The target was a polymerase beta nucleotidyltransferase domain-containing protein from Methanosarcinales.

Target sequence (residues named without a prefix): MISKNDKLLILKYAKKYKLTRVILFGSSSERTDANDIDIGVIGLAPESFFDFCWELYRDLSKPLDVIDLSKDCLFNKLVKRDGVVLYG

Starting antibody Fv (heavy chain H:, light chain L:, each numbered sequentially): VH: QVQLVESGGGVVQPGRSLRLSCAASGFTLRHYAIHWVRQAPGKGLEWVAVMHIRLGLTDYVDSVKGRFTISRDNSKNTLYLQMNRLRAEDTAVYYCARRTGTPKKSDDYDPERYTEVWGQGTTVTVSS VL: DIQMTQSPSSLSASVGDRVTITCRASQGVGNWLGWYQQKPGKAPKRLIYAANKLDSGVPSRFSGSGSGTEFTLTISSVQPEDFVTYYCLQDFSYRWTFGGGTKVEIK

Predicted complex (target, then binder):
């Protein structure tokens, strides 16, 4: 679980970049004392990836990891199956 | 205690190369963006470059693009600045610094993320 | 890039004076503005972050104000150790830019 403020920030940028879905995964999906914030994204334009990551890194309370879930691989399937949907 | 330490500075001729190191202790580099900042003798501070270690995202000030490259060695918790085709204008003290991105204090405050860290600098002199 | 215009470039003050330093950004940076102190031969030290928040261990005589494009650092009563150089920094962008610096000199 992530803080209310961090969730609101993720929703703000999901809307700004017109994402289809954001999924919280890893220990941050289950615990508020996790060391980092792990999100998977669907629908992020490739040319916007850099700016999206930097804006969230700047604003979030914890270190960020971002993965693009549009590729169909085993890890991405598990994130889509088991993760917590934040947006979309 | 979080710390950054630069090394690898020296005196070199124009056109030569140097590699600077920025070693971290007390925190794991991979979760942060690290900036290089330089200061020419008697001049102000100039941002040079940044790398977000985990994401591998980089950018550079225009005057060094194509000549300077950031790389990382996560096993040594160390960042490198490879400086090629050095010019007299590159003469400076070079600092590495951890970016802090604290928009506001809140209940989810993480002291490690909010602690700003600068190294003490390493001197590069480019002269004939 | 966001240009930071810092003024004055230097000023003279006596111990106990109020000192004011300003920075103007070429575009809005919200509150993503820091103030740094640098002693000769040392790395910069952050005094103020988020435009107006005092960093840990920084004396309360330092304060910051402003938002958007105009920002001020104030030293309410200058002490002997404060006669050094100060910089503003916008960290709104990952491409940092510094103001040109202000040297505070003893009168």
């Amino acid at each position: 679980m992530i803080s209310k403020n961090d969730k609101l920030l993720i929703l703000k940028y999901a809307k700004k970049y017109k994402l289809t879905r954001v999924i919280l995964f890893g220990s941050s999906s289950e615990r508020t004392d996790a060391n980092d914030i792990d999100i998977g994204v669907i629908g992020l334009a490739p040319e916007s990836f850099f700016d999206f990551c930097w804006e969230l890194y700047r604003d979030l309370s914890k270190p960020l990891d971002v993965i693009d879930l549009s590729k169909d691989c085993l890890f991405n399937k598990l994130v889509k199956r088991d993760g917590v949907v934040l947006y979309g | 205690q979080v710390q950054l330490v630069e090394s690898g500075g020296g005196v070199v001729q124009p056109g030569r190369s140097l590699r600077l190191s920025c070693a971290a202790s007390g925190f794991t580099l991979r979760h942060y963006a690290i900036h290089w900042v330089r200061q020419a003798p008697g001049k102000g501070l100039e941002w040079v470059a940044v790398m977000h270690i985990r994401l591998g995202l980089t950018d550079y000030v225009d005057s060094v693009k194509g000549r300077f490259t950031i790389s990382r060695d996560n096993s040594k918790n160390t960042l490198y600045l490879q400086m090629n085709r050095l010019r007299a204008e590159d003469t400076a003290v070079y600092y590495c610094a951890r970016r802090t991105g604290t928009p506001k204090k809140s209940d989810d405050y993480d002291p490690e993320r909010y602690t700003e860290v600068w190294g003490q600098g390493t001197t590069v002199t480019v002269s004939s | 890039d966001i240009q930071m215009t810092q003024s004055p470039s230097s000023l003279s003050a006596s111990v106990g004076d109020r000192v004011t330093i300003t920075c103007r950004a070429s575009q809005g940076v919200g509150n993503w503005l820091g103030w740094y102190q640098q002693k000769p031969g040392k790395a910069p030290k952050r005094l103020i972050y988020a435009a107006n928040k005092l960093d840990s261990g920084v004396p309360s005589r330092f304060s910051g104000s402003g938002s958007g494009t105009e920002f001020t650092l104030t030293i309410s009563s200058v002490q002997p150790e404060d006669f050094v150089t100060y910089y503003c920094l916008q960290d709104f962008s990952y491409r940092w830019t510094f103001g040109g610096g202000t040297k505070v000199e003893i009168k």

Every structure and every effect on binding reported here came from computation, not from an experiment.

## Variant 1: H:Asp59→His

H:Asp59, in CDR-H2, only grazed the target's Phe50. With histidine in its place, recognition of the target was predicted to continue essentially unaltered. The ring packed against Phe50, but H:Leu57 lost its contact with Trp54, so one contact may have offset the other. The starting sequence remained the working design.

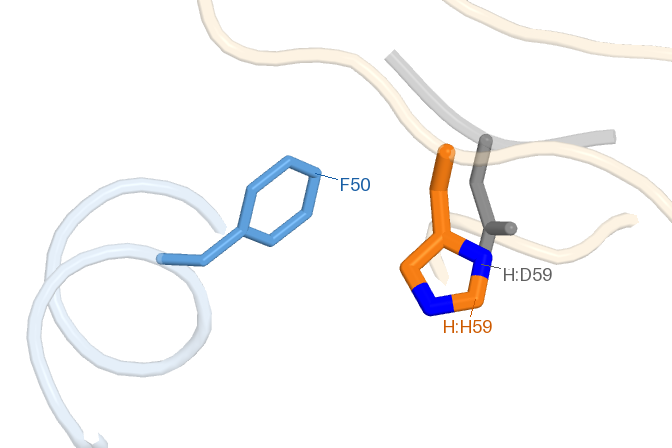
H:Asp59→His beside Phe50, with the old side chain gray, the new one orange and the target's residue blue. Only one of the repeated predictions is pictured each time, with dashes for its possible hydrogen bonds; some don't hold up in repeat predictions, and the text doesn't count them.

## Variant 2: H:Lys105→Tyr and L:Tyr94→Arg

H:Lys105, in CDR-H3, had no steady target contact, while L:Tyr94, in CDR-L3, lay against Phe50 and Trp54. The predicted outcome of the pair was a gain in binding, and it became the working design.

H:Tyr105 packed on Asn5 and Leu9, and neighboring H:Lys104 reached Leu9 and the Asp59 backbone. L:Arg94 kept both aromatic contacts and added a salt bridge to Asp51. Arginine plausibly suited this spot because its long side chain can lie along rings while its tip pairs with an acid. Either mutation could have supplied the gain.

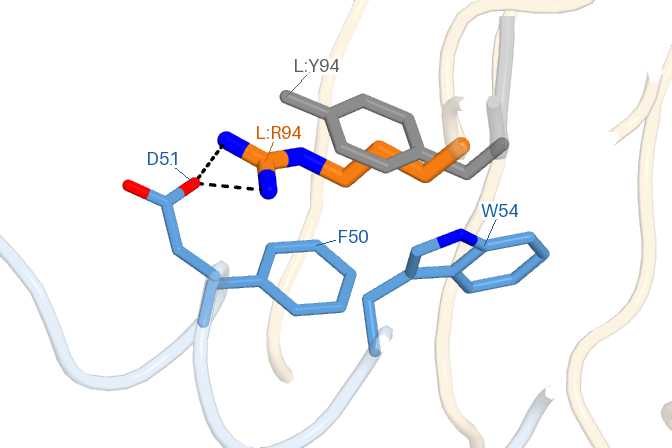
L:Tyr94→Arg with Phe50, Asp51 and Trp54.

## Variant 3: H:Leu57→Gly and H:Asp108→Thr

H:Leu57, in CDR-H2, packed on Phe49, Phe50 and Cys53. H:Asp108, in CDR-H3, touched Ser61 and sat near the like-charged Asp6. What this variant did to modelled binding was reduce it, and it was dropped. Glycine barely reached Phe50, and threonine barely reached Ser61. Lost hydrophobic packing probably outweighed any relief of charge repulsion, though the two effects were not separated.

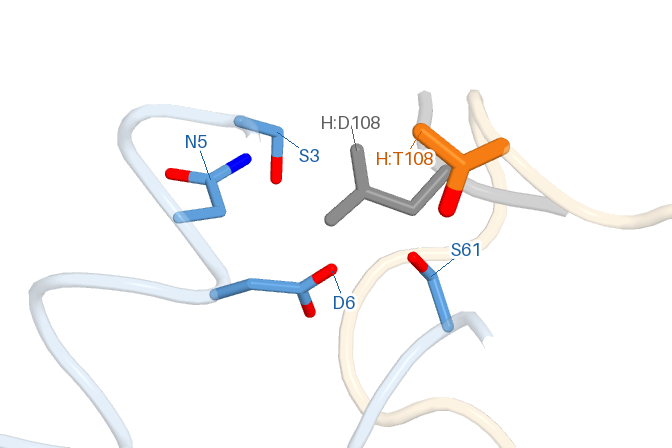
H:Asp108→Thr with Ser3, Asn5, Asp6 and Ser61.

## Variant 4: L:Arg94→Trp and L:Trp96→Leu

L:Arg94 contacted Phe50, Trp54 and Asp51, and L:Trp96, also in CDR-L3, brushed Trp54. For this pair, the computed verdict was unfavorable, so neither was kept. L:Trp94 retained the aromatic packing without the salt bridge, L:Leu96 made no steady contact, and H:His35 came off Trp54. The missing charge pair and the thinner cover around Trp54 were both plausible causes.

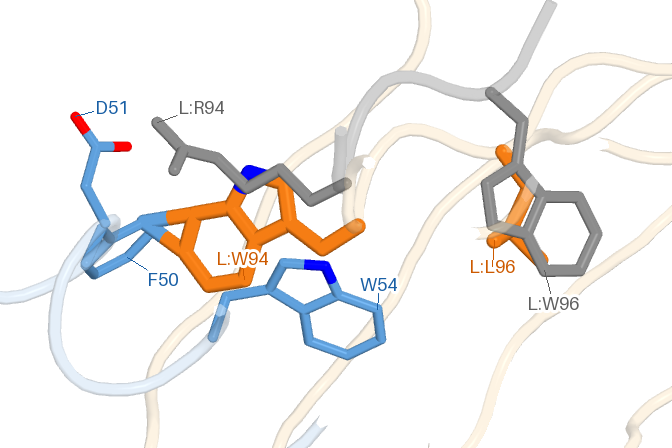
L:Arg94→Trp and L:Trp96→Leu near Phe50, Asp51 and Trp54.

## Variant 5: H:Asp59→Ser and H:Arg113→Glu

H:Asp59 still only skimmed Phe50, and H:Arg113, in CDR-H3, hydrogen-bonded to the backbone of Asn35. This variant was predicted to bind worse and was set aside. Serine packed on Phe50, but glutamate found no steady partner, and H:Lys104 and H:Tyr105 both left Leu9. Glutamate cannot donate hydrogen bonds as arginine does, and the charge reversal may have unsettled the loop.

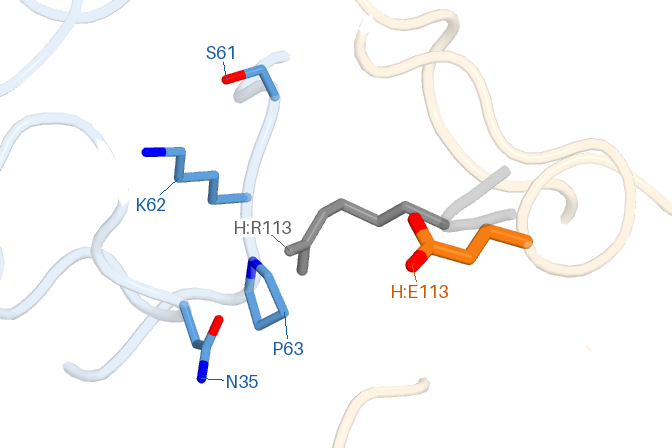
H:Arg113→Glu with Asn35, Ser61, Lys62 and Pro63.

## Variant 6: L:Trp32→Phe

L:Trp32, in CDR-L1, rested against the target's Arg58 and Asp59. With phenylalanine there, recognition was expected to stay about the same, and the working design was unchanged. The smaller ring kept Arg58 and lost Asp59, suggesting that tryptophan's extra bulk contributed little.

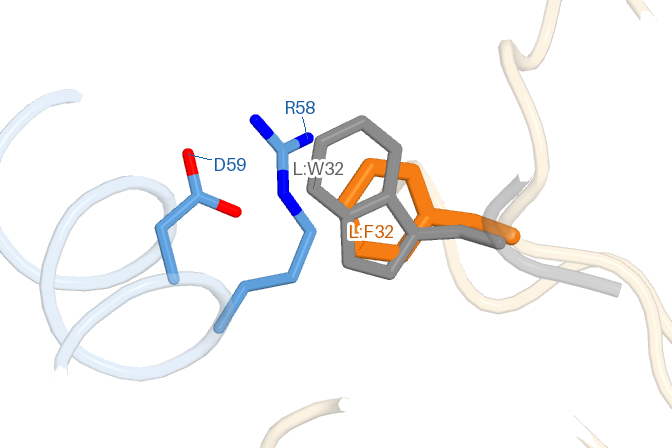
L:Trp32→Phe with Arg58 and Asp59.

## Variant 7: H:His31→Asn

H:His31, in CDR-H1, packed on Pro63. The outcome of the mutation was a computed gain in binding, and it joined the working design. Asparagine touched the same proline. Elsewhere, H:His52 gained Phe50, while CDR-H3 lost hydrogen bonds involving Tyr57, Arg58 and Ser61. These contacts did not readily explain the improvement.

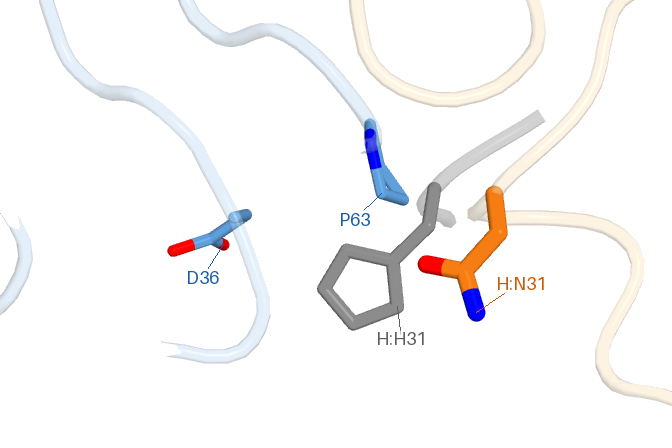
H:His31→Asn with Asp36 and Pro63.

## Variant 8: H:Arg54→Tyr and H:Gly101→Lys

H:Arg54, in CDR-H2, formed salt bridges with Asp36 and Asp65, while H:Gly101, in CDR-H3, barely met Arg58. Relative to the working design, the pair reduced predicted binding sharply and was discarded. Tyrosine still packed on Asp65 but could form neither salt bridge. Lysine hydrogen-bonded to the backbone of Tyr57 and Leu60, while H:Tyr114 lost its own bond to Leu60. Leaving two acids unpaired was a likely cost, possibly compounded by crowding at H:101.

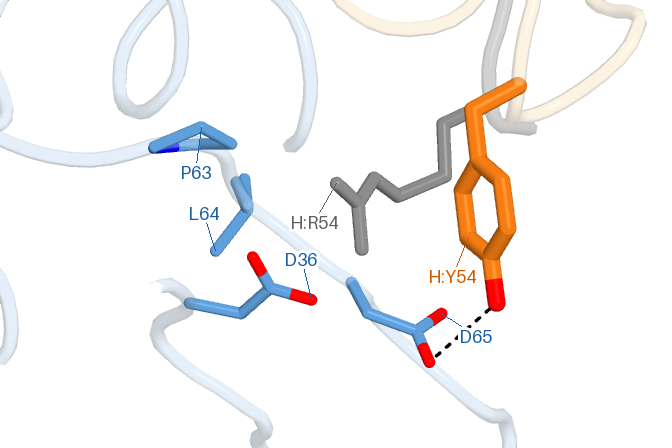
H:Arg54→Tyr with Asp36, Pro63, Leu64 and Asp65.

## Variant 9: H:Asp108→Glu and L:Arg94→Ile

H:Asp108 lay on Ser61 near Asp6, and L:Arg94 linked the Phe50 and Trp54 rings with Asp51. The modelled verdict on these mutations was unfavorable, and they were not kept. Glutamate reached farther, hydrogen-bonding to Ser3 and Asn5. Isoleucine preserved the aromatic contacts but gave up the salt bridge. This echoed variant 4 and hinted that the charge at L:94 mattered, although both variants carried another mutation.

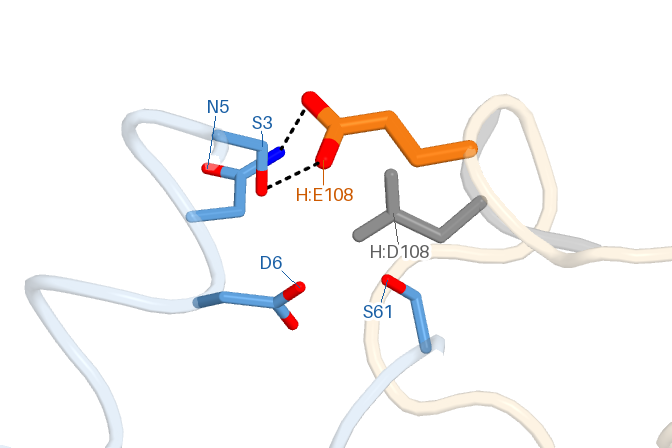
H:Asp108→Glu with Ser3, Asn5, Asp6 and Ser61.

## Variant 10: H:Val50→Leu and H:Arg113→His

H:Val50, in CDR-H2, had marginal contact with Phe50, and H:Arg113 now packed on Lys62. The variant was predicted to bind far worse and was dropped. Leucine packed on Phe50 while H:His52 lost that contact, and the new histidine touched Lys62 and Pro63. The contacts did not account for so large a loss. Crowding at the base of CDR-H2 and the removal of arginine's charge were both possibilities.

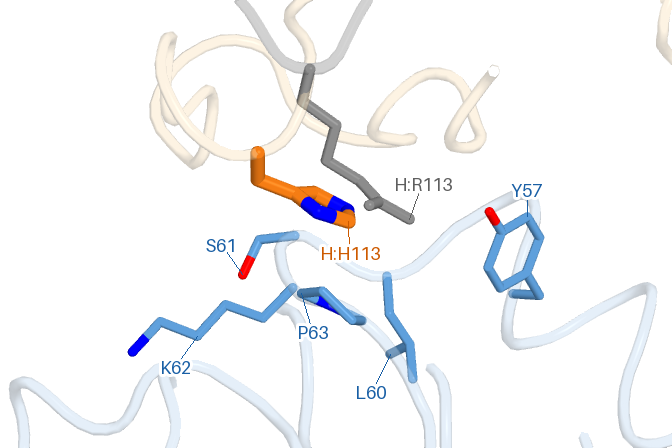
H:Arg113→His with Tyr57, Leu60, Ser61, Lys62 and Pro63.

## Variant 11: H:Gly101→Leu

H:Gly101 made only glancing contact with Arg58. With leucine substituted, recognition was predicted to deteriorate, so glycine stayed. Leucine packed on Tyr57, Ser61, Lys62 and Pro63, yet H:Lys104 lost Leu9. Together with variant 8, this suggested that the loop needed glycine's small size or flexibility more than it needed extra contacts.

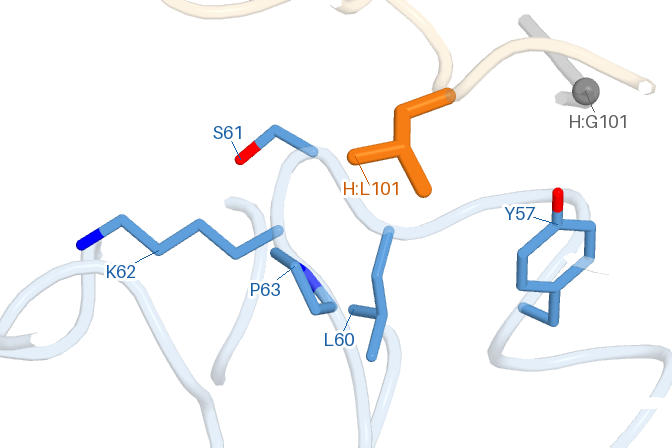
H:Gly101→Leu with Tyr57, Leu60, Ser61, Lys62 and Pro63, the old binder laid onto the new pose.

## Variant 12: H:Thr102→Asn

H:Thr102, in CDR-H3, scarcely touched Arg58. The outcome was no real change in computed binding, and threonine was retained. Asparagine was equally peripheral, so exchanging one small polar side chain for another probably gave the target little to distinguish.

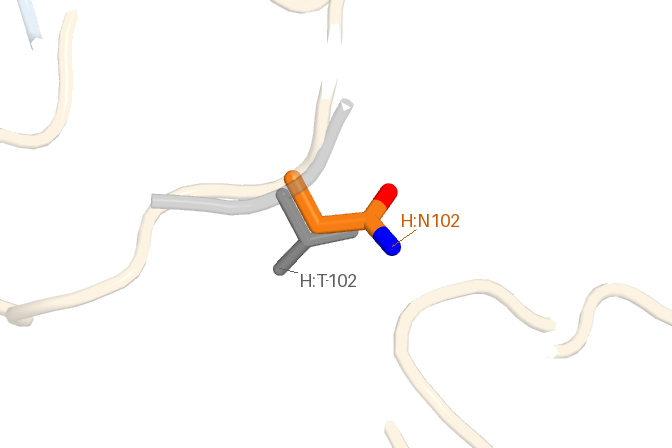
H:Thr102→Asn, with no target residue close enough to draw.

## Variant 13: H:His52→Leu and L:Trp32→Tyr

H:His52, in CDR-H2, packed on Phe50 and Tyr57, and L:Trp32 at this stage touched Arg58. What the pair did to predicted binding was improve it, and both mutations entered the working design.

Leucine kept both aromatic neighbors and added Cys53, a reasonable match for a nonpolar helix face. Tyrosine stayed on Arg58 and hydrogen-bonded to Asp59, which the phenylalanine of variant 6 could not do. H:Arg113 also gained bonds to the backbone of Ser61 and Lys62. Each mutation's share of the benefit remained unresolved.

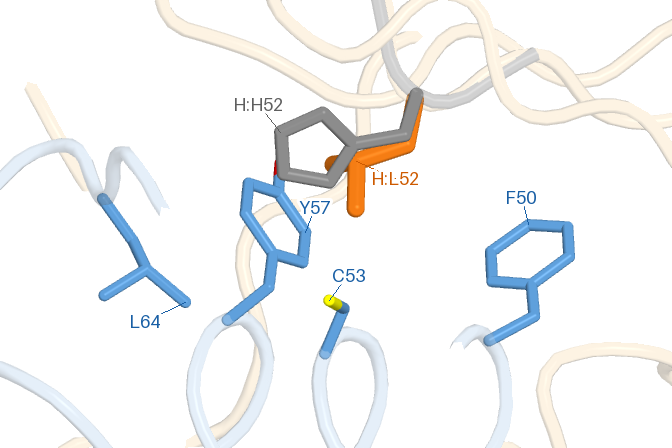
H:His52→Leu with Phe50, Cys53, Tyr57 and Leu64.

## Variant 14: H:Leu55→Asp

H:Leu55, in CDR-H2, packed on Cys53 and Asp65. Here the computed verdict was strongly unfavorable, and leucine was kept. Aspartate made no steady contact, and neighboring H:Arg54 lost both its salt bridge to Asp36 and its packing on Asp65. Replacing a hydrophobic contact with a negative charge near Asp65 probably pushed this part of the loop away.

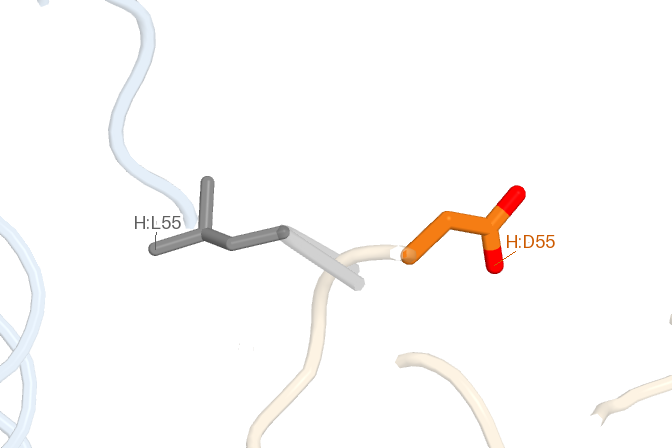
H:Leu55→Asp, with the old binder laid onto the new pose and no target residue close enough to draw.

## Variant 15: H:Thr100→Arg and L:Tyr32→Phe

H:Thr100, in CDR-H3, grazed Tyr57, while L:Tyr32 packed on Arg58 and hydrogen-bonded to Asp59. This variant was expected to bind less well and was not carried forward. Arginine found no steady partner, and phenylalanine kept Arg58 but lacked the hydroxyl for Asp59. The loss was consistent with a useful hydrogen bond at L:32, though the bulky arginine might also have disturbed CDR-H3.

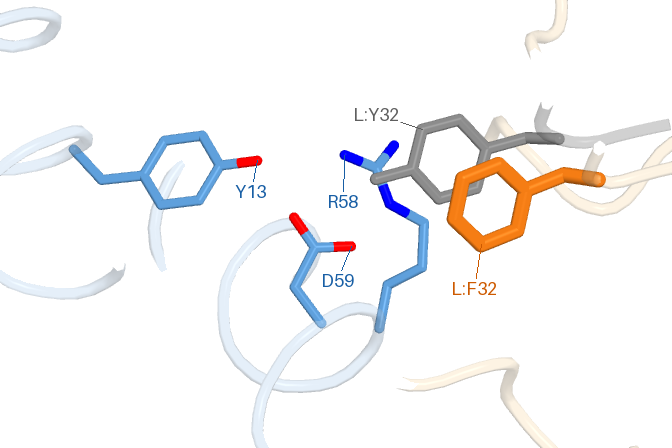
L:Tyr32→Phe with Tyr13, Arg58 and Asp59.

## Variant 16: H:Asn31→Thr and H:Leu52→Phe

H:Asn31 touched Pro63, and H:Leu52 sat against Phe50, Cys53 and Tyr57. With both mutations made, recognition was predicted to weaken, and the working design stood. Threonine kept Pro63, and phenylalanine added Leu64 to leucine's contacts, but H:Leu55 came off Asp65. The larger ring may have displaced its neighbor, although an effect of threonine could not be excluded.

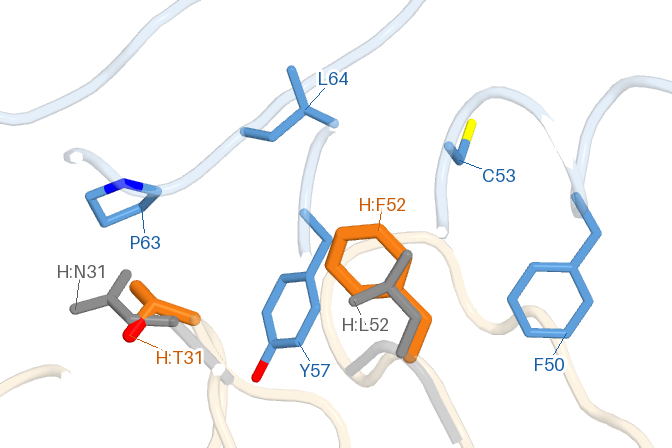
H:Leu52→Phe and H:Asn31→Thr with Phe50, Cys53, Tyr57, Pro63 and Leu64.

## Variant 17: H:Arg99→Val

H:Arg99, at the start of CDR-H3, only brushed Tyr57. The modelled outcome was no appreciable change in binding, and the mutation was not adopted. Valine had no steady target contact, and a few contacts shifted elsewhere. This arginine apparently contributed little in the working design.

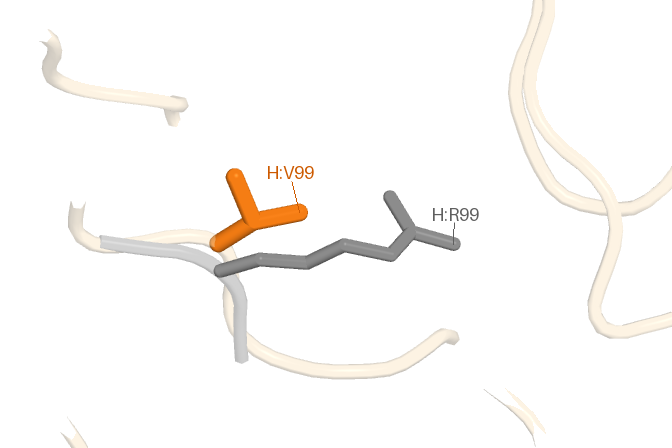
H:Arg99→Val, with no target residue near enough to show.

## Variant 18: L:Phe92→Tyr

L:Phe92, in CDR-L3, used its backbone to hydrogen-bond with Trp54 and Arg58. Tyrosine did essentially nothing to predicted binding, so phenylalanine stayed. Both bonds persisted, as would be expected for main-chain contacts, and the added hydroxyl gained no partner on the target.

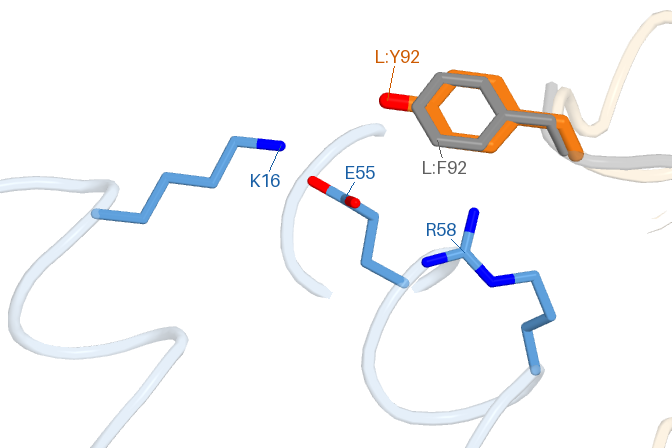
L:Phe92→Tyr with Lys16, Glu55 and Arg58.

## The final design

The best design was variant 13, which carried H:His31→Asn, H:His52→Leu, H:Lys105→Tyr, L:Trp32→Tyr and L:Tyr94→Arg. It was predicted to bind far better than the starting antibody, with a confidently modelled interface.

Final sequence: VH: QVQLVESGGGVVQPGRSLRLSCAASGFTLRNYAIHWVRQAPGKGLEWVAVMLIRLGLTDYVDSVKGRFTISRDNSKNTLYLQMNRLRAEDTAVYYCARRTGTPKYSDDYDPERYTEVWGQGTTVTVSS VL: DIQMTQSPSSLSASVGDRVTITCRASQGVGNYLGWYQQKPGKAPKRLIYAANKLDSGVPSRFSGSGSGTEFTLTISSVQPEDFVTYYCLQDFSRRWTFGGGTKVEIK

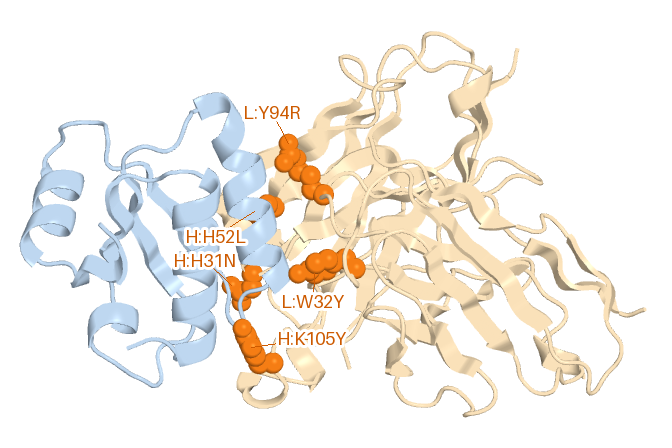
The final complex, with the target pale blue, the binder pale orange and the side chains that differ from the start shown as orange spheres.

## What the target wanted from a binder

The predictions favored hydrophobic cover for the helix face bearing Phe49, Phe50, Cys53 and Tyr57, supplied by leucines at H:52, H:55 and H:57. The evidence was most direct at H:55. Beside this patch, they favored arginines facing the target's acids: H:Arg54 near Asp36 and Asp65, and L:Arg94 reaching Asp51 while lying on Phe50 and Trp54. At L:32, they favored an aromatic ring against Arg58 with a hydroxyl for Asp59.

In CDR-H3, the preferred arrangement placed H:Tyr105 on Asn5 and Leu9, kept glycine at H:101, and laid H:Arg113 along Ser61 to Pro63. Asparagine was preferred to histidine at H:31, for unclear reasons. Many of these preferences came from paired mutations and were therefore tentative. The single substitutions tried at H:59, H:99, H:102 and L:92 made little predicted difference.

The predictions argued against an acid at H:55, a large side chain at H:101, and variants that stripped H:57 of its side chain or replaced the arginines at H:54, H:113 or L:94. Extra contacts alone were a poor guide, since several bulkier residues touched more of the target in variants whose predicted binding fell.